Interviewer: The target is the bacterial ribosomal silencing factor RsfS: MSLHEDEKIKRTVEILQDKKGLDITLLDLRKLTDTSDYFLLSTGTSEQHVRSLAGEVRDKLAEIGEKPWHVEGADSGRWILLDYVHFVVHIFRQEARDFYALERLWGDAERTEFEDRWESETETETEEETSFEFSQF

The starting minibinder is: MKKEEIFKALEEFERTGSKESFKRIIELLKEVASPKQKEVIEEVLRDFEKKNGKFHRLMIIQLLLLVFSELGFSQEEIKEISKIFRKVYESQ

Folding the sequences together gives this model.
Amino acid sequence: MSLHEDEKIKRTVEILQDKKGLDITLLDLRKLTDTSDYFLLSTGTSEQHVRSLAGEVRDKLAEIGEKPWHVEGADSGRWILLDYVHFVVHIFRQEARDFYALERLWGDAERTEFEDRWESETETETEEETSFEFSQF
Amino acid sequence: MKKEEIFKALEEFERTGSKESFKRIIELLKEVASPKQKEVIEEVLRDFEKKNGKFHRLMIIQLLLLVFSELGFSQEEIKEISKIFRKVYESQ
Repeated sequence: MSLHEDEKIKRTVEILQDKKGLDITLLDLRKLTDTSDYFLLSTGTSEQHVRSLAGEVRDKLAEIGEKPWHVEGADSGRWILLDYVHFVVHIFRQEARDFYALERLWGDAERTEFEDRWESETETETEEETSFEFSQF
Repeated sequence: MKKEEIFKALEEFERTGSKESFKRIIELLKEVASPKQKEVIEEVLRDFEKKNGKFHRLMIIQLLLLVFSELGFSQEEIKEISKIFRKVYESQ
């Protein structure tokens, strides 16, 4: 994997963390399929939160020149897909995440789970962010 | 089992990309699907028809792959099926 793609995924994780996306999970699909390299999953607490998470990802990645090839589900708020070619962002309501079970479908993928970010308590753990930057990918 | 018939339908779909061949796959899956799986399949079909029978959504591919996985298709078979749907998706 190129360093450039790792940086985009890392930034997307940070965007999701900053907007309080839950259960942020990276699935490494490179050994299982050649259609996409990674799925990045997160959960929103409402349809509005799901749409907000997706919008923030789009806005912030657009600032560095990254636009999705394809966006799906934006008007439903149950499952939104942002396709950036080599990685695909999936943002779900919990009920939809459980029902469609993408993690089970790709259960043989290597997984990385990222910490949720909450108010004051998560703000004091800056050393952990530094220690597992690119080595975690 | 019906895997042979399903792969024959997938080959026709790969060759033609037609609404009819896609609906044939859907019919075969419904014959063996659980109620939960049928619900997913019906949502896929409604979206396909609302989009004028164009197969242009990655979400639809993921949902169909889930159904194939739940029906006991192997990871190698899922990879093959994924390539077929991707090929049709890219040719539209």

Designer: All structures and effects here come from computer prediction, with nothing measured in a lab.

Interviewer: The first round changes binder valine 40 to leucine and glutamine 75 to tyrosine. What happens?

Designer: Val40 has no lasting contact, while Gln75 hydrogen-bonds to the backbone of target Leu105. Predicted binding is about unchanged, so the start remains the reference. Leu40 reaches target Phe99, and Tyr75 meets target Leu32, Trp106 and Asp108. Losses elsewhere, including binder His56's backbone bond to target His70, may offset those gains.

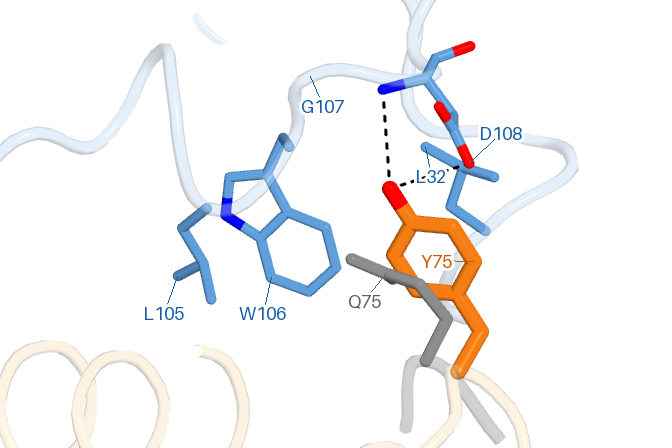
Glutamine 75 to tyrosine, with the old side chain gray, the new one orange, and target residues including Leu32, Trp106 and Asp108 blue. Each close-up shows one of several predicted models, with close polar atoms joined by dashes; the text follows the consensus of the predictions, so the two can differ.

Interviewer: What about methionine 59 to tyrosine?

Designer: Met59 lies against target Glu72, Trp79 and Leu81, with a backbone hydrogen bond to Glu72. The edit is predicted to diminish binding. No reliable placement emerges, so a poorly fitting ring is only a guess.

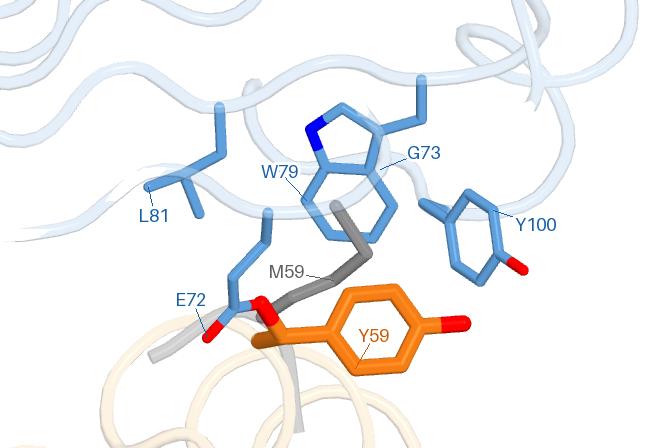
Methionine 59 to tyrosine, with target Glu72, Trp79 and Leu81.

Interviewer: And valine 40 to isoleucine with leucine 66 to valine?

Designer: Val40 lacks a steady partner, and Leu66 only grazes target Phe99 and Tyr100. The pair is predicted to boost binding greatly and becomes the reference. Ile40 settles against those two rings, Val66 meets target Tyr100 and Leu105, and binder Lys36 gains a hydrogen bond to target Phe99's backbone. Better hydrophobic fit seems likely, though neither edit can be credited alone.

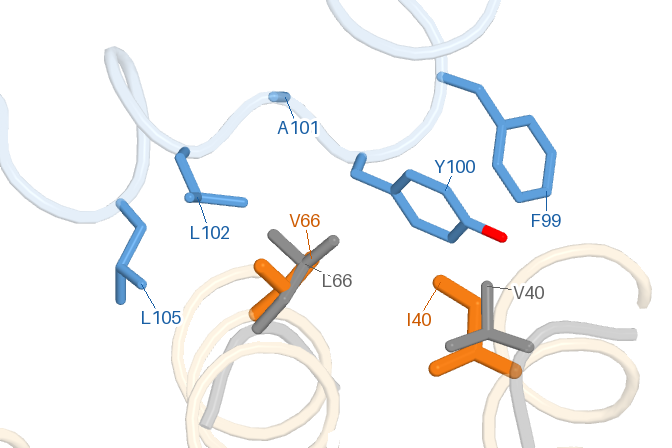
Valine 40 to isoleucine and leucine 66 to valine, with target Phe99, Tyr100 and Leu105.

Interviewer: How does glutamine 62 to lysine fare?

Designer: Gln62 touches target Phe39 and hydrogen-bonds to Trp106. Lysine is predicted to diminish binding. It lies against target Trp79 and Tyr100 instead, and the binder shifts. This aromatic patch probably suits a neutral amide better than a charge.

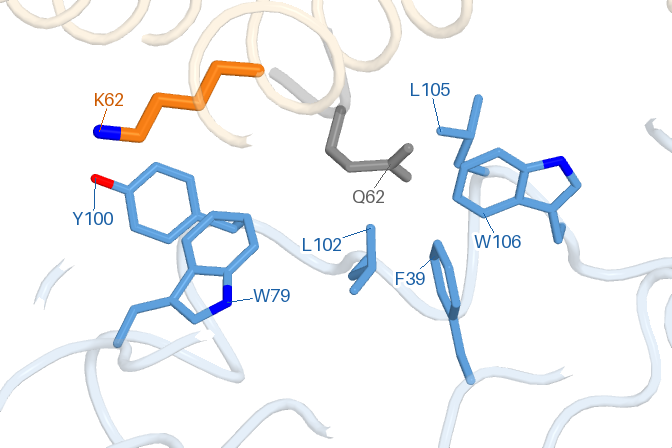
Glutamine 62 to lysine, with target Phe39, Trp79, Tyr100 and Trp106.

Interviewer: Isoleucine 78 to valine?

Designer: Ile78 rests on target Trp106. Shortening it diminishes predicted binding. Val78 only brushes target Leu105, apparently lacking the reach to cover the tryptophan.

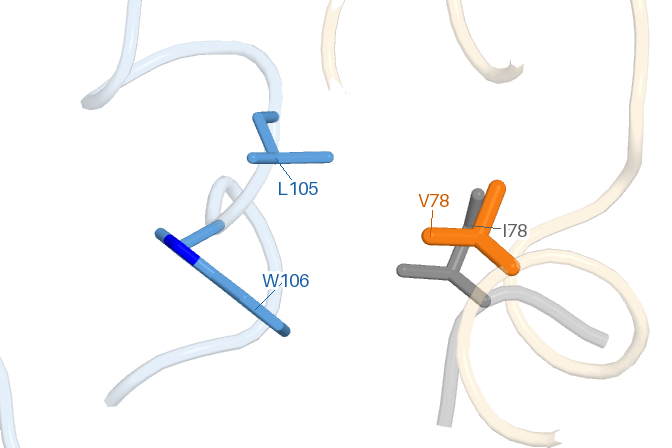
Isoleucine 78 to valine, with target Leu105 and Trp106.

Interviewer: What does tyrosine 89 to phenylalanine do?

Designer: Tyr89 makes marginal contact with target His70. Removing its hydroxyl is predicted to boost binding, giving a new reference. Phe89 has no steady contact itself, but binder Leu58 gains target Leu81 and Val88, and binder Ser82 hydrogen-bonds to target Thr35. The benefit may be indirect.

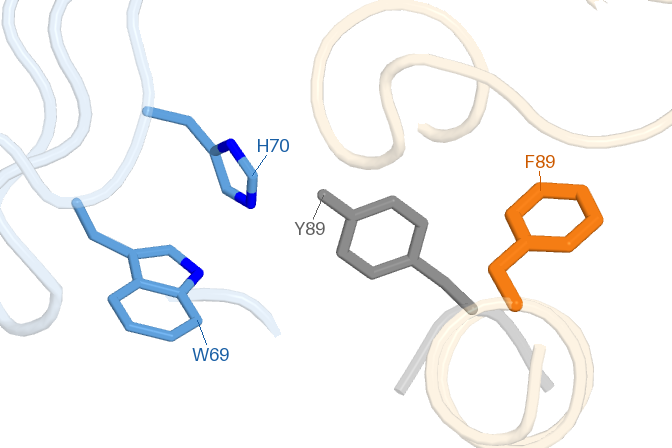
Tyrosine 89 to phenylalanine, with target Trp69 and His70.

Interviewer: And leucine 63 to tryptophan?

Designer: Leu63 sits against target Trp79 and Tyr100. This edit is predicted to diminish binding sharply. Trp63 keeps both partners, but binder Glu43 loses target Tyr100, suggesting that the bulky ring disturbs neighbouring packing.

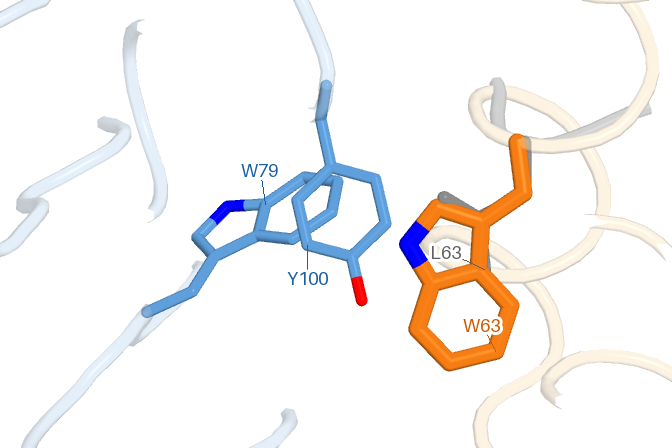
Leucine 63 to tryptophan, with target Trp79 and Tyr100.

Interviewer: This round pairs methionine 59 to glutamine with leucine 63 to valine. What follows?

Designer: Both originals touch target Trp79, with Met59 also on target Glu72 and Leu81, and Leu63 on target Tyr100. Together the edits are predicted to diminish binding. Those contacts persist, and Gln59 adds a hydrogen bond to Trp79's backbone. Less hydrophobic surface could explain the loss, but the two effects cannot be separated.

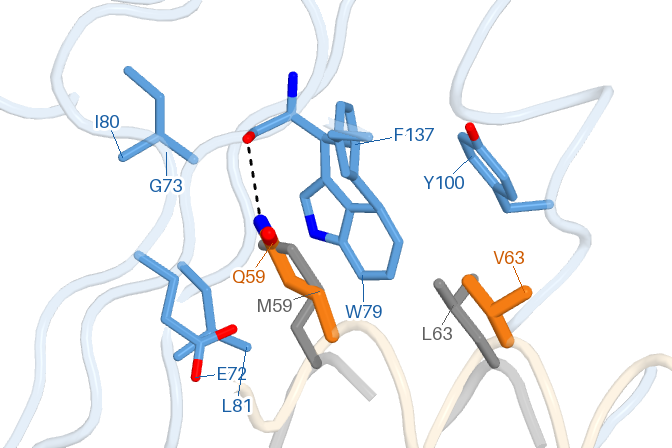
Methionine 59 to glutamine and leucine 63 to valine, with target Glu72, Trp79, Leu81 and Tyr100.

Interviewer: What about lysine 36 to isoleucine?

Designer: Lys36 lies along target Phe99 and hydrogen-bonds to its backbone, though near the like charge of target Arg104. Predicted binding diminishes greatly. Ile36 hardly reaches Phe99, so lysine's length and hydrogen bond probably outweigh any repulsion.

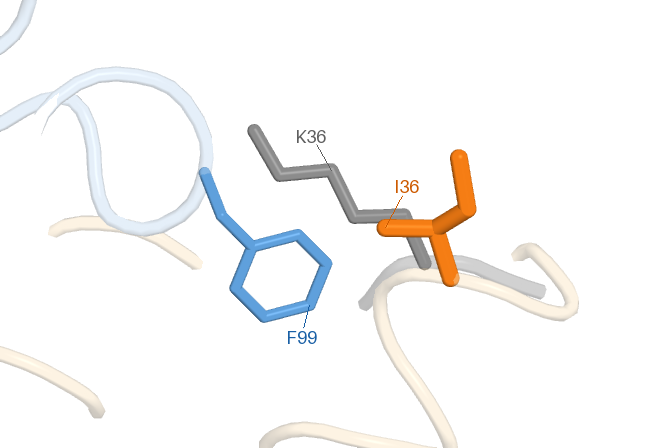
Lysine 36 to isoleucine, with target Phe99.

Interviewer: Histidine 56 to isoleucine, together with methionine 59 to phenylalanine?

Designer: His56, in a loop, skims target Glu72, while Met59 contacts target Glu72, Trp79 and Leu81. The combination is predicted to diminish binding severely. Ile56 leans on Glu72, but Phe59 misses Leu81. That gap may matter, although this round isolates neither edit.

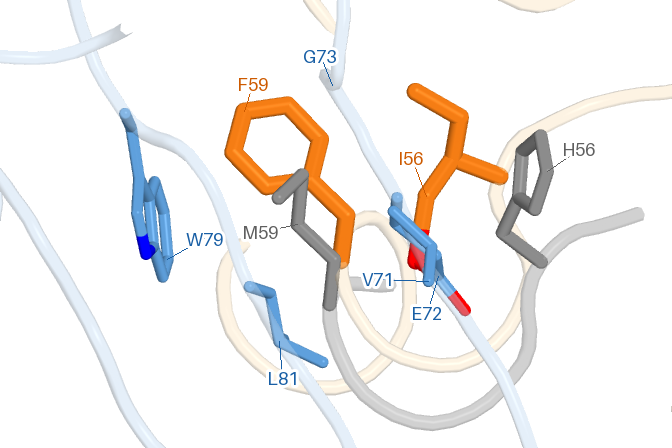
Histidine 56 to isoleucine and methionine 59 to phenylalanine, with target Glu72, Trp79 and Leu81.

Interviewer: How about serine 69 to glutamate?

Designer: Binder Ser69 lightly touches target Leu105. Glutamate is predicted to diminish binding, despite contacting Leu105 and forming a salt bridge with target Arg104. Binder Glu43 and Ser82 lose their contacts with target Tyr100 and Thr35, respectively, perhaps costing more than the bridge returns.

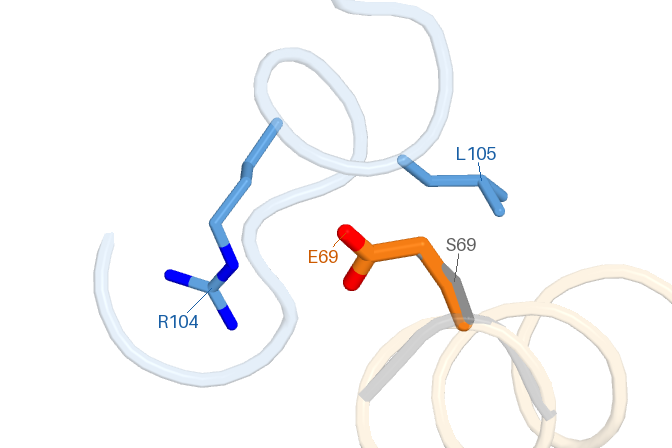
Serine 69 to glutamate, with target Arg104 and Leu105.

Interviewer: And lysine 83 to tyrosine?

Designer: Lys83 forms a salt bridge with target Asp34. Predicted binding holds about level, and the reference stays. Tyr83 finds no stable partner, suggesting that the bridge contributes little.

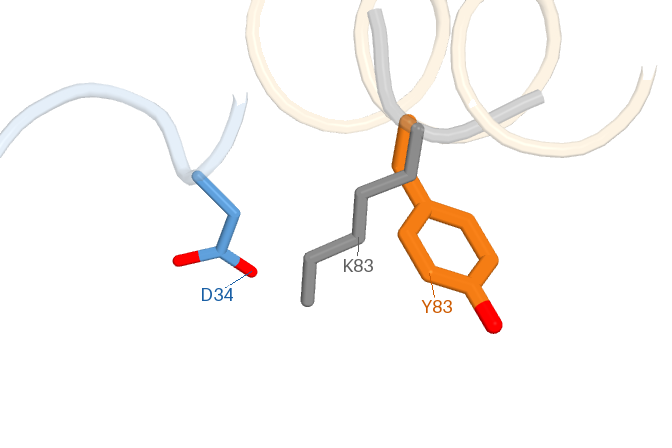
Lysine 83 to tyrosine, with target Asp34.

Interviewer: What does methionine 59 to phenylalanine do alone?

Designer: Met59 has its backbone bond to target Glu72 and also touches Trp79 and Leu81. The edit is predicted to diminish binding greatly. Phe59 touches all three, but both it and binder Leu58 lose their backbone bonds to Glu72. A rigid ring probably fits poorly where flexible methionine can adapt.

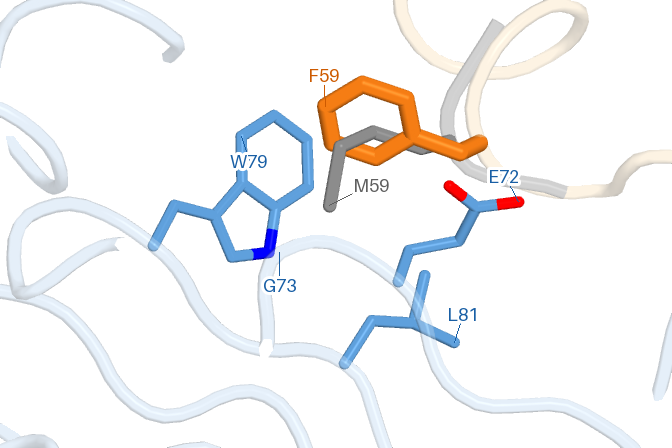
Methionine 59 to phenylalanine, with target Glu72, Trp79 and Leu81.

Interviewer: Arginine 57 to serine?

Designer: Arg57, in the binder's loop, scarcely contacts target Glu72. Serine is predicted to boost binding, and this becomes the reference. Ser57 hydrogen-bonds to Glu72, binder Leu58 gains target His70 and Asp83, and binder Phe89 also reaches His70. The smaller residue may let the loop sit closer to the target strand.

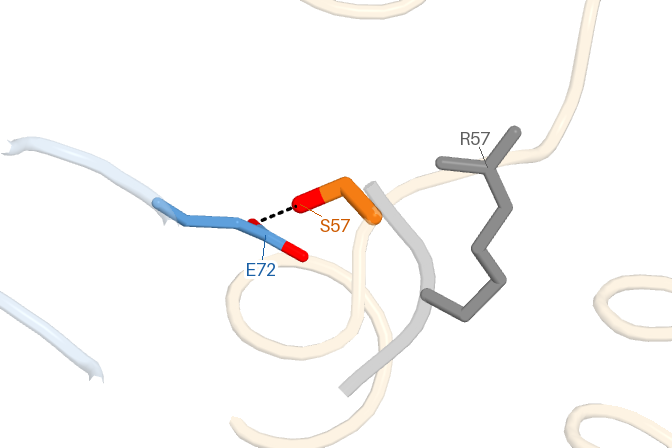
Arginine 57 to serine, with target Glu72.

Interviewer: What about leucine 65 to arginine with isoleucine 78 to tyrosine?

Designer: Leu65 nestles against target Leu105 and Trp106, which Ile78 now only grazes. The pair is predicted to diminish binding steeply. With no dependable model of the complex, contacts cannot explain it, though added charge or bulk might disrupt this hydrophobic patch.

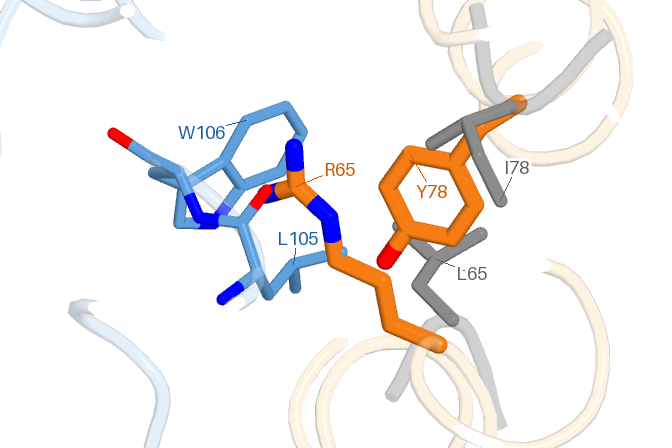
Leucine 65 to arginine and isoleucine 78 to tyrosine, overlaid on the reference's pose, with target Leu105 and Trp106.

Interviewer: And arginine 86 to glutamine?

Designer: Arg86 touches target Thr35 and hydrogen-bonds to its backbone. Predicted binding is essentially the same, so the reference stands. Gln86 keeps the contact without the bond, which therefore seems dispensable.

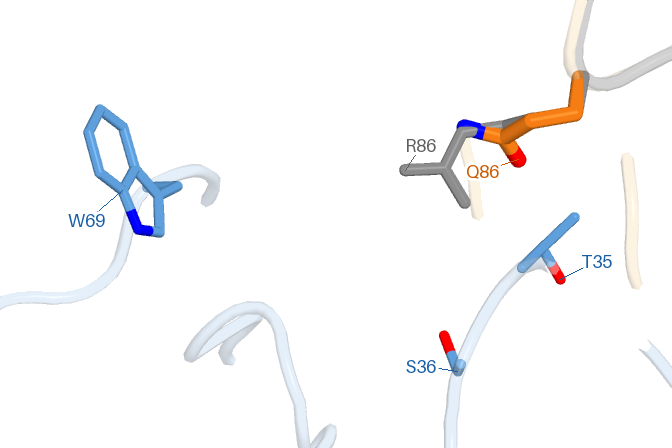
Arginine 86 to glutamine, with target Thr35, Ser36 and Trp69.

Interviewer: Which design comes out best?

Designer: The one carrying valine 40 to isoleucine, leucine 66 to valine, tyrosine 89 to phenylalanine and arginine 57 to serine. Together these are predicted to boost binding greatly over the start, with a confidently modelled interface.

Its sequence is: MKKEEIFKALEEFERTGSKESFKRIIELLKEVASPKQKEIIEEVLRDFEKKNGKFHSLMIIQLLLVVFSELGFSQEEIKEISKIFRKVFESQ

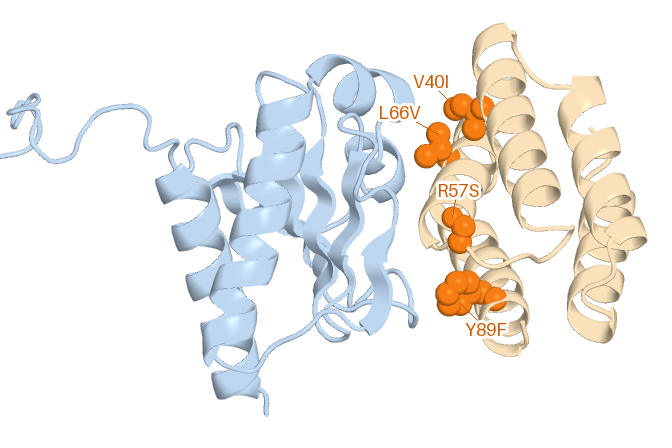
The whole final complex, with the target pale blue, the binder pale orange and side chains that differ from the start as orange spheres.

Interviewer: What does this target want from a binder?

Designer: The predictions favor medium-sized hydrophobic side chains against target Phe99, Tyr100, Leu105 and Trp106, supplied by binder Ile40, Leu63, Leu65 and Val66, with Ile78 alongside. Around these, they favor Lys36 reaching target Phe99's backbone and neutral Gln62 bonding to target Trp106. At the target's Glu72 strand, they favor a small polar Ser57 on the binder, backbone bonds from Leu58 and flexible Met59, and phenylalanine over tyrosine at 89.

They disfavor aromatic rings at binder position 59, tryptophan at 63, isoleucine at 36, lysine at 62, glutamate at 69 and valine at 78. Positions 83 and 86 look more tolerant, and an added salt bridge or hydrogen bond is no guarantee of stronger predicted binding.